# Mutating a nanobody against a Ligilactobacillus minor capsid protein

The starting design is a 116-residue nanobody that meets a minor capsid protein from Ligilactobacillus with all three complementarity-determining regions (CDRs) and part of its framework. All structures and outcomes described here are model predictions, untested by experiment.

Target sequence: MMPLVSRKLCKQSISLLKESAKKDRFGKSVTTTTGTEIKNVLVQEQTIYSGTNDNRQVTANAVAFLFDKISSPMPQLDRHSVGKKIEYHGQQWTITNLVTNYYPTNPNKVFSYEIEVL

Starting nanobody: QVQLVESGGGLVQPGGRLRLSCAASGFNFRLPFMQWYRQSPGTERELVAAISIASGTTDYGDSVKGRFTISRDNAKTTVYLEMNSLKPEDTATYYCSAFFRSGNYWGRGTQVTVSS

Structure prediction before any mutation:
């Protein structure tokens, strides 16, 4: 049985950023950044460490949680999303890890994403 | 593995108070939230309260707003539900739940009975 995820906890938004390179009229490369806003997101700002001993390193300072049927639009993310950026509260963050959770009854359908950022 | 254990249920008179606890064990530092649900026989489970583990943001079901308070103790990986001004309609089995990477987890529940 799936517990309901509370919509009221998902009050934030992020923008998934996409960079594209175009050439201007002089042939010079210009980078354009566009964003797709995703609403009804839960963002937890917390330090996440990686490591199993005294050699722990910070791997994230925030996690954005996206939930099917709550977060809109629900993007398609995969391992190629690592290294791309999001915008949250006017600040850019780099995706350092992605956890994808699937429905127990349908392993091809995404239930949630956990987007770890620095 | 992740284990959720509720405690603190019991029999109480109308107007009384109880405090429920839900202790979580396992790899819980990345949980987005923990929740309390309740269920009476013949009904669906309903959300009572939810709390974001890192931020402390809360949500409450309409029927318990102003009477119940959810809180957390991240050092003990425990979530609490303070229930005040209890009414007979609060009688139910109260379940703790948490989301964890591979699925959703439920405790076994603790019975709360509000009766004269």
């Amino acid at each position: 049985m799936m517990p309901l995820v509370s919509r009221k906890l998902c009050k934030q938004s992020i923008s998934l950023l996409k960079e594209s390179a175009k050439k201007d009229r002089f042939g010079k490369s210009v980078t354009t950044t566009t964003g797709t806003e995703i609403k009804n997101v839960l963002v937890q700002e917390q330090t996440i460490y990686s490591g199993t001993n005294d050699n722990r390193q910070v791997t994230a300072n925030a996690v954005a949680f996206l939930f099917d049927k709550i977060s809109s639009p629900m993007p398609q993310l995969d391992r190629h999303s690592v290294g791309k950026k999001i915008e949250y509260h006017g600040q850019q963050w780099t995706i350092t890890n992605l956890v994808t959770n699937y429905y127990p009854t349908n392993p091809n359908k995404v239930f949630s994403y956990e987007i770890e950022v620095l | 593995q992740v284990q959720l254990v509720e405690s603190g249920g019991g029999l109480v008179q109308p107007g009384g108070r109880l405090r429920l606890s839900c202790a979580a064990s396992g790899f819980n530092f990345r949980l987005p939230f923990m929740q309390w649900y309740r269920q009476s026989p013949g009904t669906e489970r309903e959300l009572v309260a939810a709390i974001s583990i890192a931020s402390g943001t809360t949500d409450y079901g309409d029927s318990v707003k102003g009477r119940f308070t959810i809180s957390r103790d991240n050092a003990k990986t425990t979530v609490y539900l303070e229930m005040n001004s209890l009414k007979p309609e609060d009688t139910a089995t109260y379940y703790c739940s948490a989301f964890f990477r591979s699925g959703n987890y439920w405790g076994r529940g603790t019975q709360v009975t509000v009766s004269s």

Numbering is sequential along each chain, and residues belong to the nanobody unless labelled as the target's. In CDR1, Pro32 and Phe33 cover a hydrophobic surface formed by target Val5, Leu9, Phe65 and Phe67. CDR2 also meets target Leu9, and its Asp59 forms a salt bridge with target Lys8. CDR3 reaches target Val99, Asn101 and Phe111, while framework Tyr37, Arg45 and Trp106 lie along the target's N-terminus. Each candidate is made from the running best and compared with it.

## Gly103Asp

Gly103 in CDR3 has no stable contact with the target. With aspartate here, the modelled interaction is essentially unchanged, and the starting design stays. The carboxylate finds no partner either, which probably explains the tolerance.

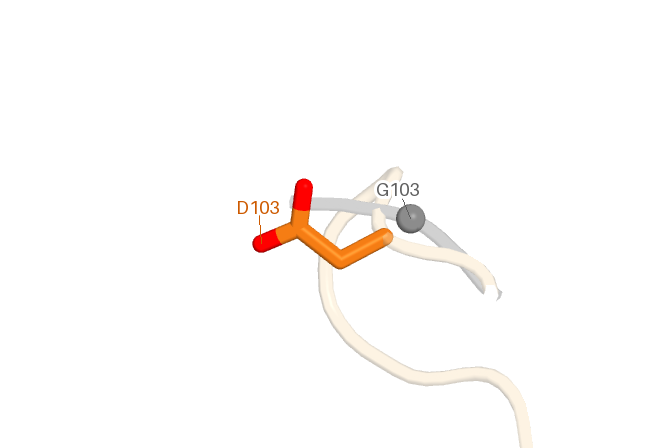
Gly103Asp, with the old binder laid onto the new pose; close-ups show old side chains gray, new ones orange and target residues blue, though none is near enough here. These views use one predicted model apiece and draw its polar contacts as dashes; some don't hold up in repeat predictions, and the text doesn't count them.

## Phe33Leu + Ala54Leu

Phe33 rests against target Val5, Leu9 and Phe67, and Ala54 in CDR2 against target Gln44. The candidate is expected to be a weaker binder. It cannot be placed reliably, so lost aromatic packing and crowding at position 54 remain conjectures.

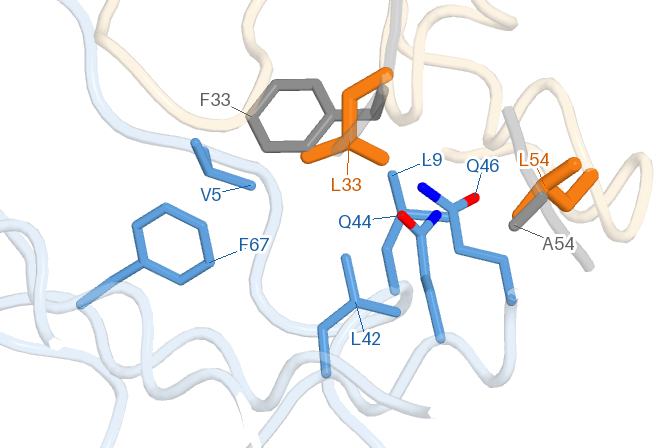
Phe33Leu + Ala54Leu beside target Val5, Leu9, Gln44 and Phe67.

## Ile53Leu + Asn104Phe

Ile53 in CDR2 has no lasting partner, while Asn104 in CDR3 touches target Pro3. The modelled interaction gets stronger, and this becomes the running best. Leu53 only grazes target Gln44, but Phe104 spreads over target Met2, Pro3, Val5 and Phe111. Burying that nonpolar patch plausibly outweighs the loss of Gln35's hydrogen bond to the target Leu4 backbone, although neither mutation is tested alone.

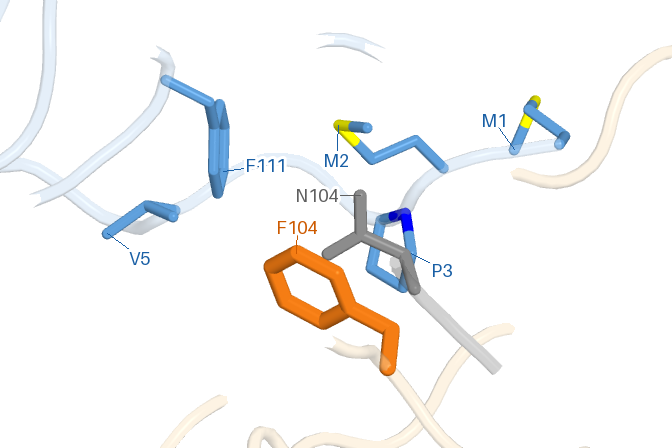
Asn104Phe among target Met1, Met2, Pro3, Val5 and Phe111.

## Leu31Gln + Phe99Leu + Phe104Asp

The backbone of Leu31 in CDR1 hydrogen-bonds to target Gln44, Phe99 in CDR3 contacts target Phe65 and Phe67, and Phe104 covers its new patch. Together the mutations are expected to reduce affinity sharply. No dependable pose emerges. Placing a charge on nonpolar surface is a likely cost, but the three effects cannot be separated.

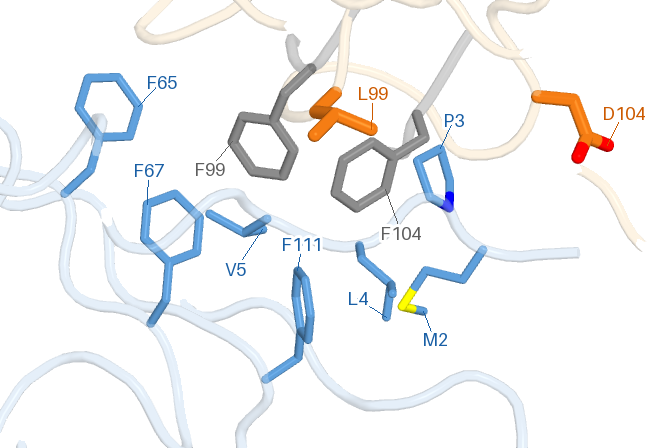
Phe99Leu + Phe104Asp laid onto the earlier pose, near target Pro3, Phe65, Phe67 and Phe111.

## Phe29Leu + Ala50Val

Phe29 in CDR1 lies against target Gln46, and Ala50 in CDR2 brushes target Ser6 and Leu9. This pair is inferior by the score. Leu29 shifts to target Ile48 and Val50 meets target Leu9, while Pro32 loses target Leu42. Either mutation might disturb how the loops sit.

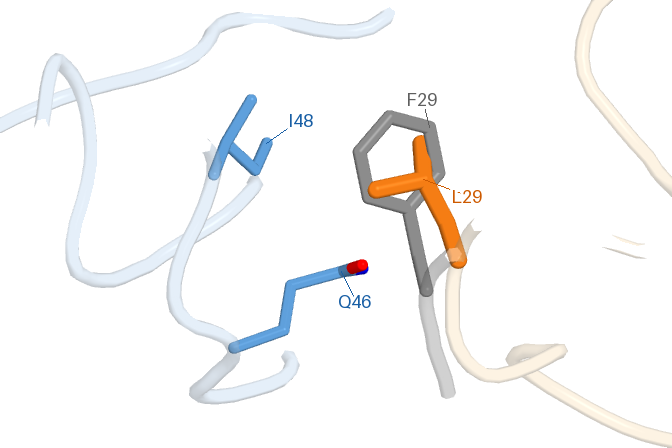
Phe29Leu with target Gln46 and Ile48.

## Ser52Ala + Ser55Thr

Within CDR2, Ser52 contacts target Leu9 and Ser55 has no regular partner. The mutations are expected to enhance affinity, and both are carried forward. Ala52 keeps the contact, and Thr55 just reaches target Gln12. Removing a hydroxyl beside a leucine may make burial easier, even though Leu31 loses its backbone hydrogen bond.

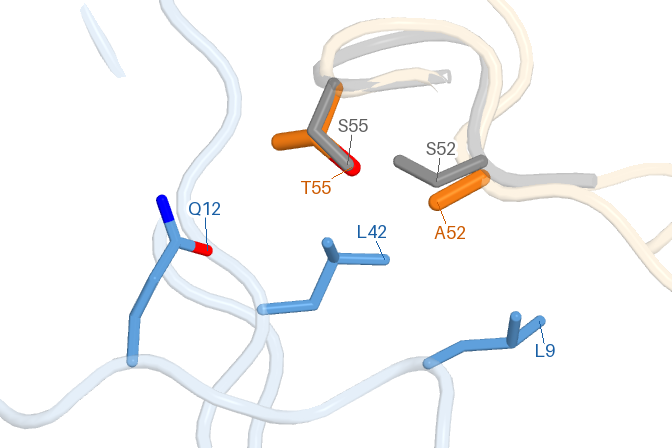
Ser52Ala + Ser55Thr near target Leu9, Gln12 and Leu42.

## Leu31Arg + Ile51Ser

Leu31 now only skims target Gln44, as Ile51 in CDR2 does target Leu9. The modelled interaction gets much weaker, with no trustworthy pose. Such marginal contacts do not explain the drop; these hydrophobic residues may instead support the nanobody's own loops.

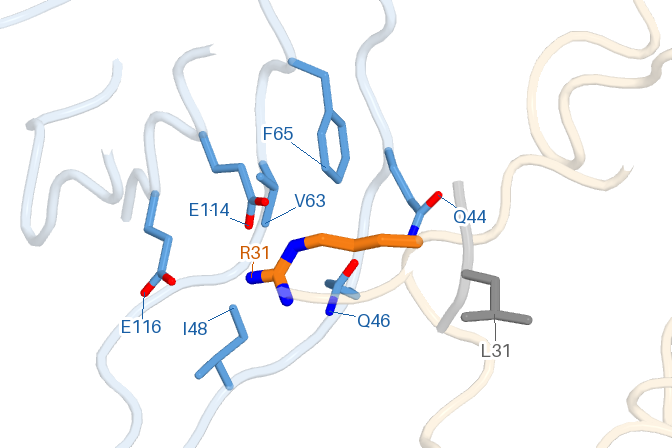
Leu31Arg laid onto the earlier pose, near target Gln44, Phe65, Glu114 and Glu116.

## Arg30Asp + Ser102Gly + Phe104Thr

The backbones of Arg30 in CDR1 and Ser102 in CDR3 hydrogen-bond to target Gln44 and Asn101 respectively, while Phe104 spans the patch around target Pro3. A weaker binder is expected. The Asp30 backbone bonds to target Gln46 instead, Gly102 loses the hydrogen bond, and Thr104 retains only target Pro3. Reduced nonpolar coverage is one plausible cause.

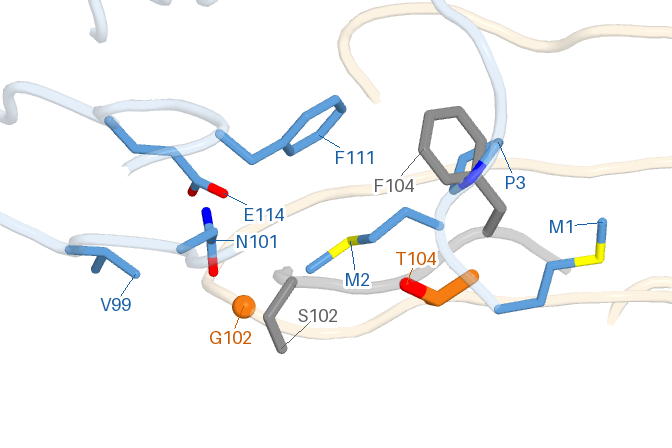
Ser102Gly + Phe104Thr with target Pro3, Val99, Asn101 and Phe111.

## Phe29Tyr + Phe104Ile

Phe29 now leans on target Ile48, and Phe104 on target Met2, Pro3, Val5 and Phe111. These substitutions are expected to reduce affinity. Tyr29 meets target Gln46 and hydrogen-bonds to target Glu114, but Ile104 engages only target Leu4, and Trp106 loses a hydrogen bond to the target Met1 backbone. A branched side chain may be a poor substitute for the broad ring.

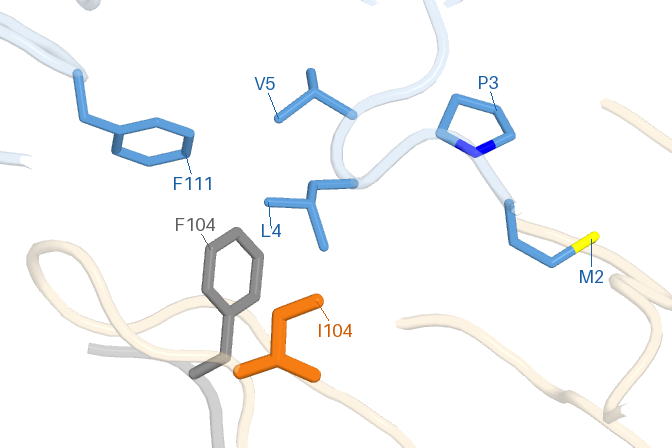
Phe104Ile beside target Met2, Pro3, Leu4, Val5 and Phe111.

## Pro32Tyr + Phe33Val

Pro32 sits on target Phe65, and Phe33 against target Val5, Leu9 and Phe67. By the score, the candidate is far inferior. Its placement is uncertain, but enlarging a rigid residue while shrinking its neighbour probably spoils the fit of CDR1.

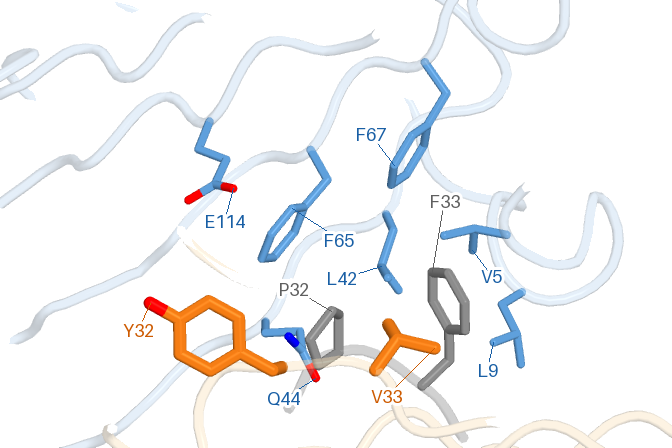
Pro32Tyr + Phe33Val near target Val5, Leu9, Phe65 and Phe67.

## Phe104Asp

Here only Phe104 changes, where it covers target Met2, Pro3, Val5 and Phe111. The modelled interaction gets weaker. Asp104 keeps just target Pro3, which Tyr37 no longer contacts. This isolates position 104 and suggests that the patch suits a large nonpolar ring better than a small charged group.

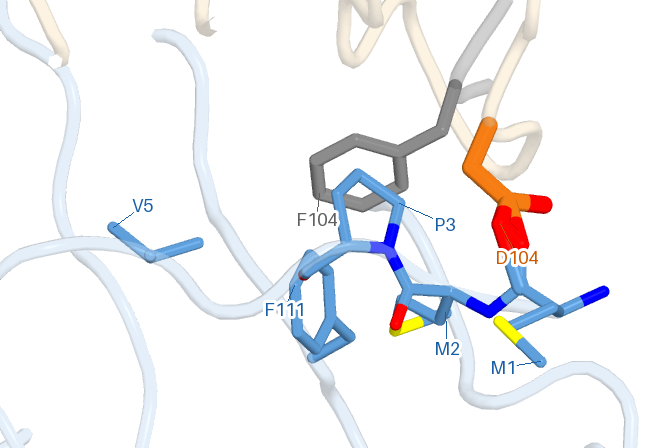
Phe104Asp with target Met2, Pro3, Val5 and Phe111.

## Phe29Leu + Ser97Arg

Phe29 contacts target Ile48, while Ser97 in CDR3 lightly touches target Pro3. The result is expected to be a weaker binder. Leu29 has no stable partner. Arg97 hydrogen-bonds to the target Leu4 backbone, but Tyr37 loses its own bond there, and Arg45 and Phe104 release target Met1 and Met2 respectively. The long arginine may displace the target's N-terminus.

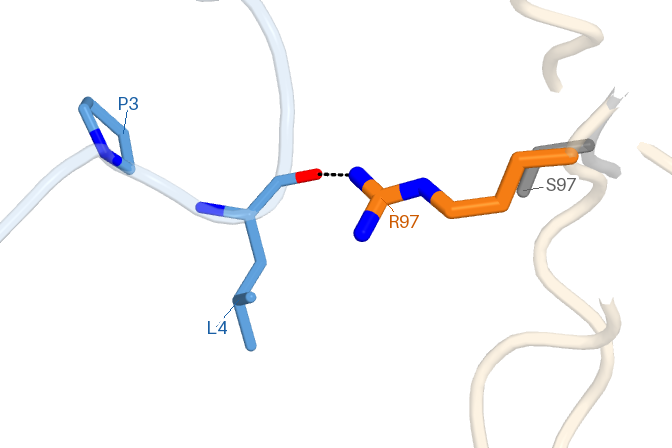
Ser97Arg beside target Pro3 and Leu4.

## Ala50Leu + Ser97Thr

Ala50 now rests on target Leu9, with Ser97 at the edge of target Pro3. This combination is expected to reduce affinity greatly. Thr97 remains marginal, whereas Leu50 presses on target Ser6 and Leu9. Packing is lost between Asp59 and target Ser6 and between Thr57 and target Lys11, suggesting that the added bulk wedges CDR2 away.

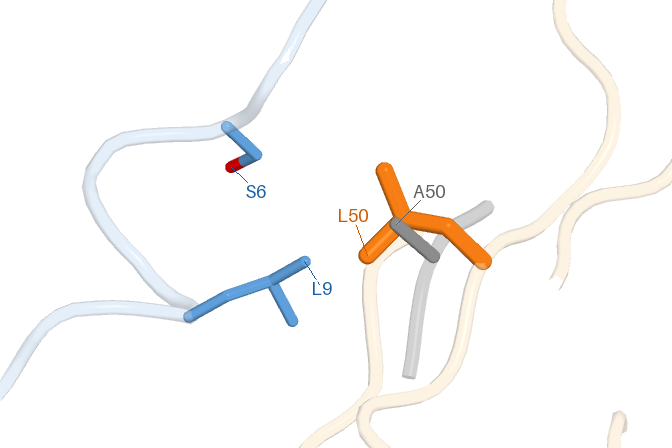
Ala50Leu with target Ser6 and Leu9.

## Ser102Asn

Ser102 hydrogen-bonds through its backbone to target Asn101. The asparagine variant is comparable by the score and is not retained. Asn102 only brushes that residue, and Trp106 loses its bond to target Met1, so neither hydrogen bond appears decisive.

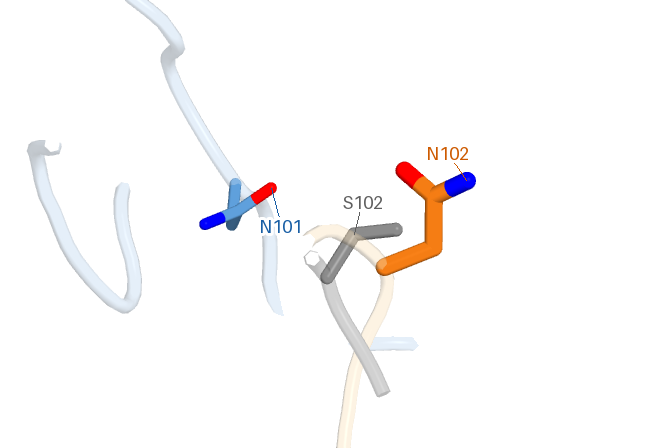
Ser102Asn next to target Asn101.

## Phe99Leu

Phe99 lies against target Phe67 and Phe111. With leucine, the modelled interaction gets stronger, giving a new running best. Leu99 keeps both partners, Arg30 gains salt bridges to target Glu114 and Glu116, and Arg101 meets target Asn101. In exchange, Phe33 leaves target Phe67 and Arg101 loses its bridge to target Glu116. The smaller hydrophobe may let the loops settle more favourably, a benefit not apparent when it accompanies Leu31Gln + Phe104Asp.

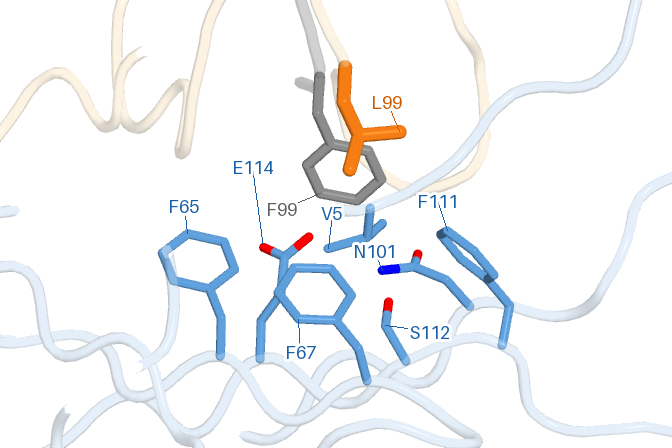
Phe99Leu among target Phe65, Phe67, Phe111 and Glu114.

## Ile51Trp + Ser102Leu

Ile51 grazes target Leu9, and Ser102 skims target Asn101, Tyr102, Pro104 and Phe111. A much weaker binder is expected. Both replacements make only glancing contact, while Arg30 loses its salt bridges and its packing against target Val63. The effect therefore seems indirect, perhaps through altered loop positions.

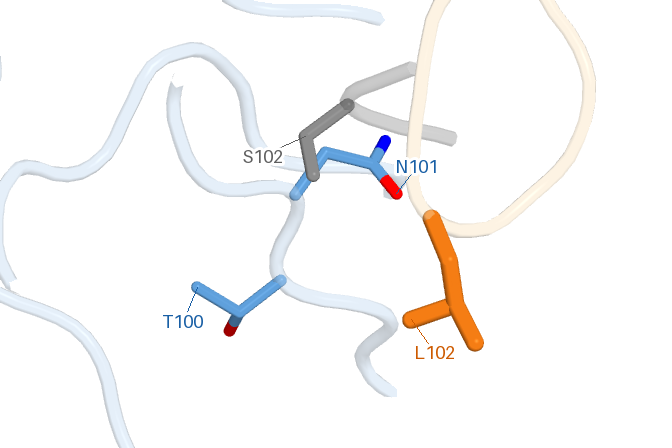
Ser102Leu near target Thr100 and Asn101, with the old binder laid onto the new pose.

## Leu31Ile + Phe100Thr + Phe104Tyr

Leu31 brushes target Gln44, Phe100 in CDR3 has no consistent partner, and Phe104 contacts target Pro3 and Phe111. The candidate is markedly inferior by the score. Ile31 and Thr100 do not engage the target, and Tyr104 loses target Phe111, although Phe33 gains packing. The added hydroxyl may suit the patch poorly, or the other mutations may remove internal support.

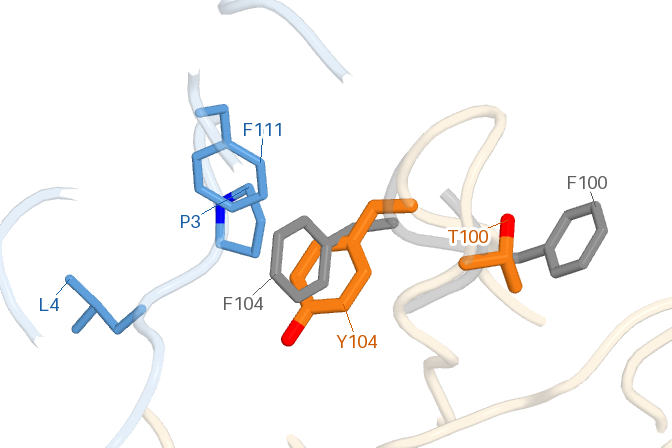
Phe100Thr + Phe104Tyr with target Pro3, Leu4 and Phe111.

## Asn28Thr + Ser97Asp + Gly103Asp

Asn28 in CDR1, Ser97 and Gly103 all lack stable target contacts in the running best. The mutations are expected to enhance affinity and are kept. Asp97 settles against target Pro3, Gln35 regains its bond to the target Leu4 backbone, and Ala50 again meets target Leu9. Thr28 and Asp103 have no steady partners, making position 97 a plausible but unproven source of the gain.

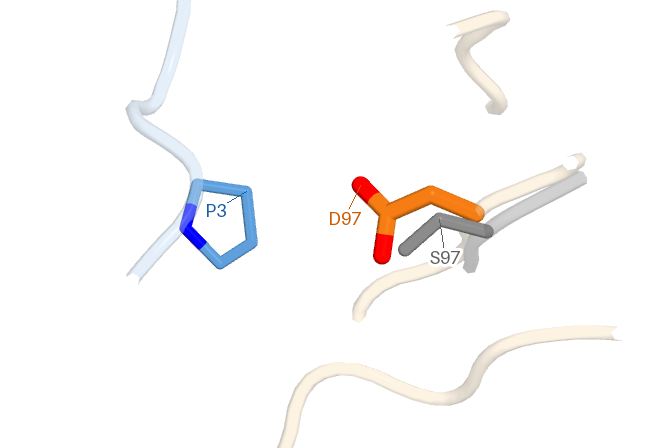
Ser97Asp beside target Pro3.

## The resulting design and what the target favors

The overall best carries Asn28Thr + Ser52Ala + Ile53Leu + Ser55Thr + Ser97Asp + Phe99Leu + Gly103Asp + Asn104Phe. It is expected to be a much stronger binder than the starting design, and its interface is predicted with confidence.

Final nanobody: QVQLVESGGGLVQPGGRLRLSCAASGFTFRLPFMQWYRQSPGTERELVAAIALATGTTDYGDSVKGRFTISRDNAKTTVYLEMNSLKPEDTATYYCDALFRSDFYWGRGTQVTVSS

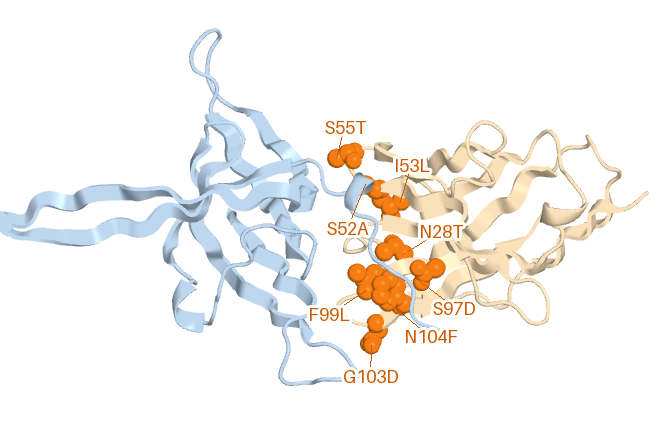
The final complex, with the target pale blue, the binder pale orange and side chains that differ from the start as orange spheres.

The predictions favor a closely fitted hydrophobic centre. The clearest evidence comes from single mutations: phenylalanine is preferred to aspartate at 104, over target Pro3 and Phe111, and leucine to phenylalanine at 99, against target Phe67 and Phe111. Combined mutations suggest keeping Pro32 on target Phe65, Phe33 on target Val5 and Leu9, and small alanines at 50 and 52.

Around this centre, the favored design makes complementary polar contacts. Arg30 pairs with target Glu114 and Glu116, Arg101 with target Glu114, and Asp59 with target Lys8. Gln35 and Tyr37 hold the target Leu4 backbone, with the short Asp97 beside target Pro3.

The predictions disfavor small or polar replacements at 104, added bulk at 50 and arginine at 97, although most of these appear only in combination. They also argue for caution at Phe29, Leu31 and Ile51: every candidate that changes one is inferior by the score, even where the residue scarcely reaches the target.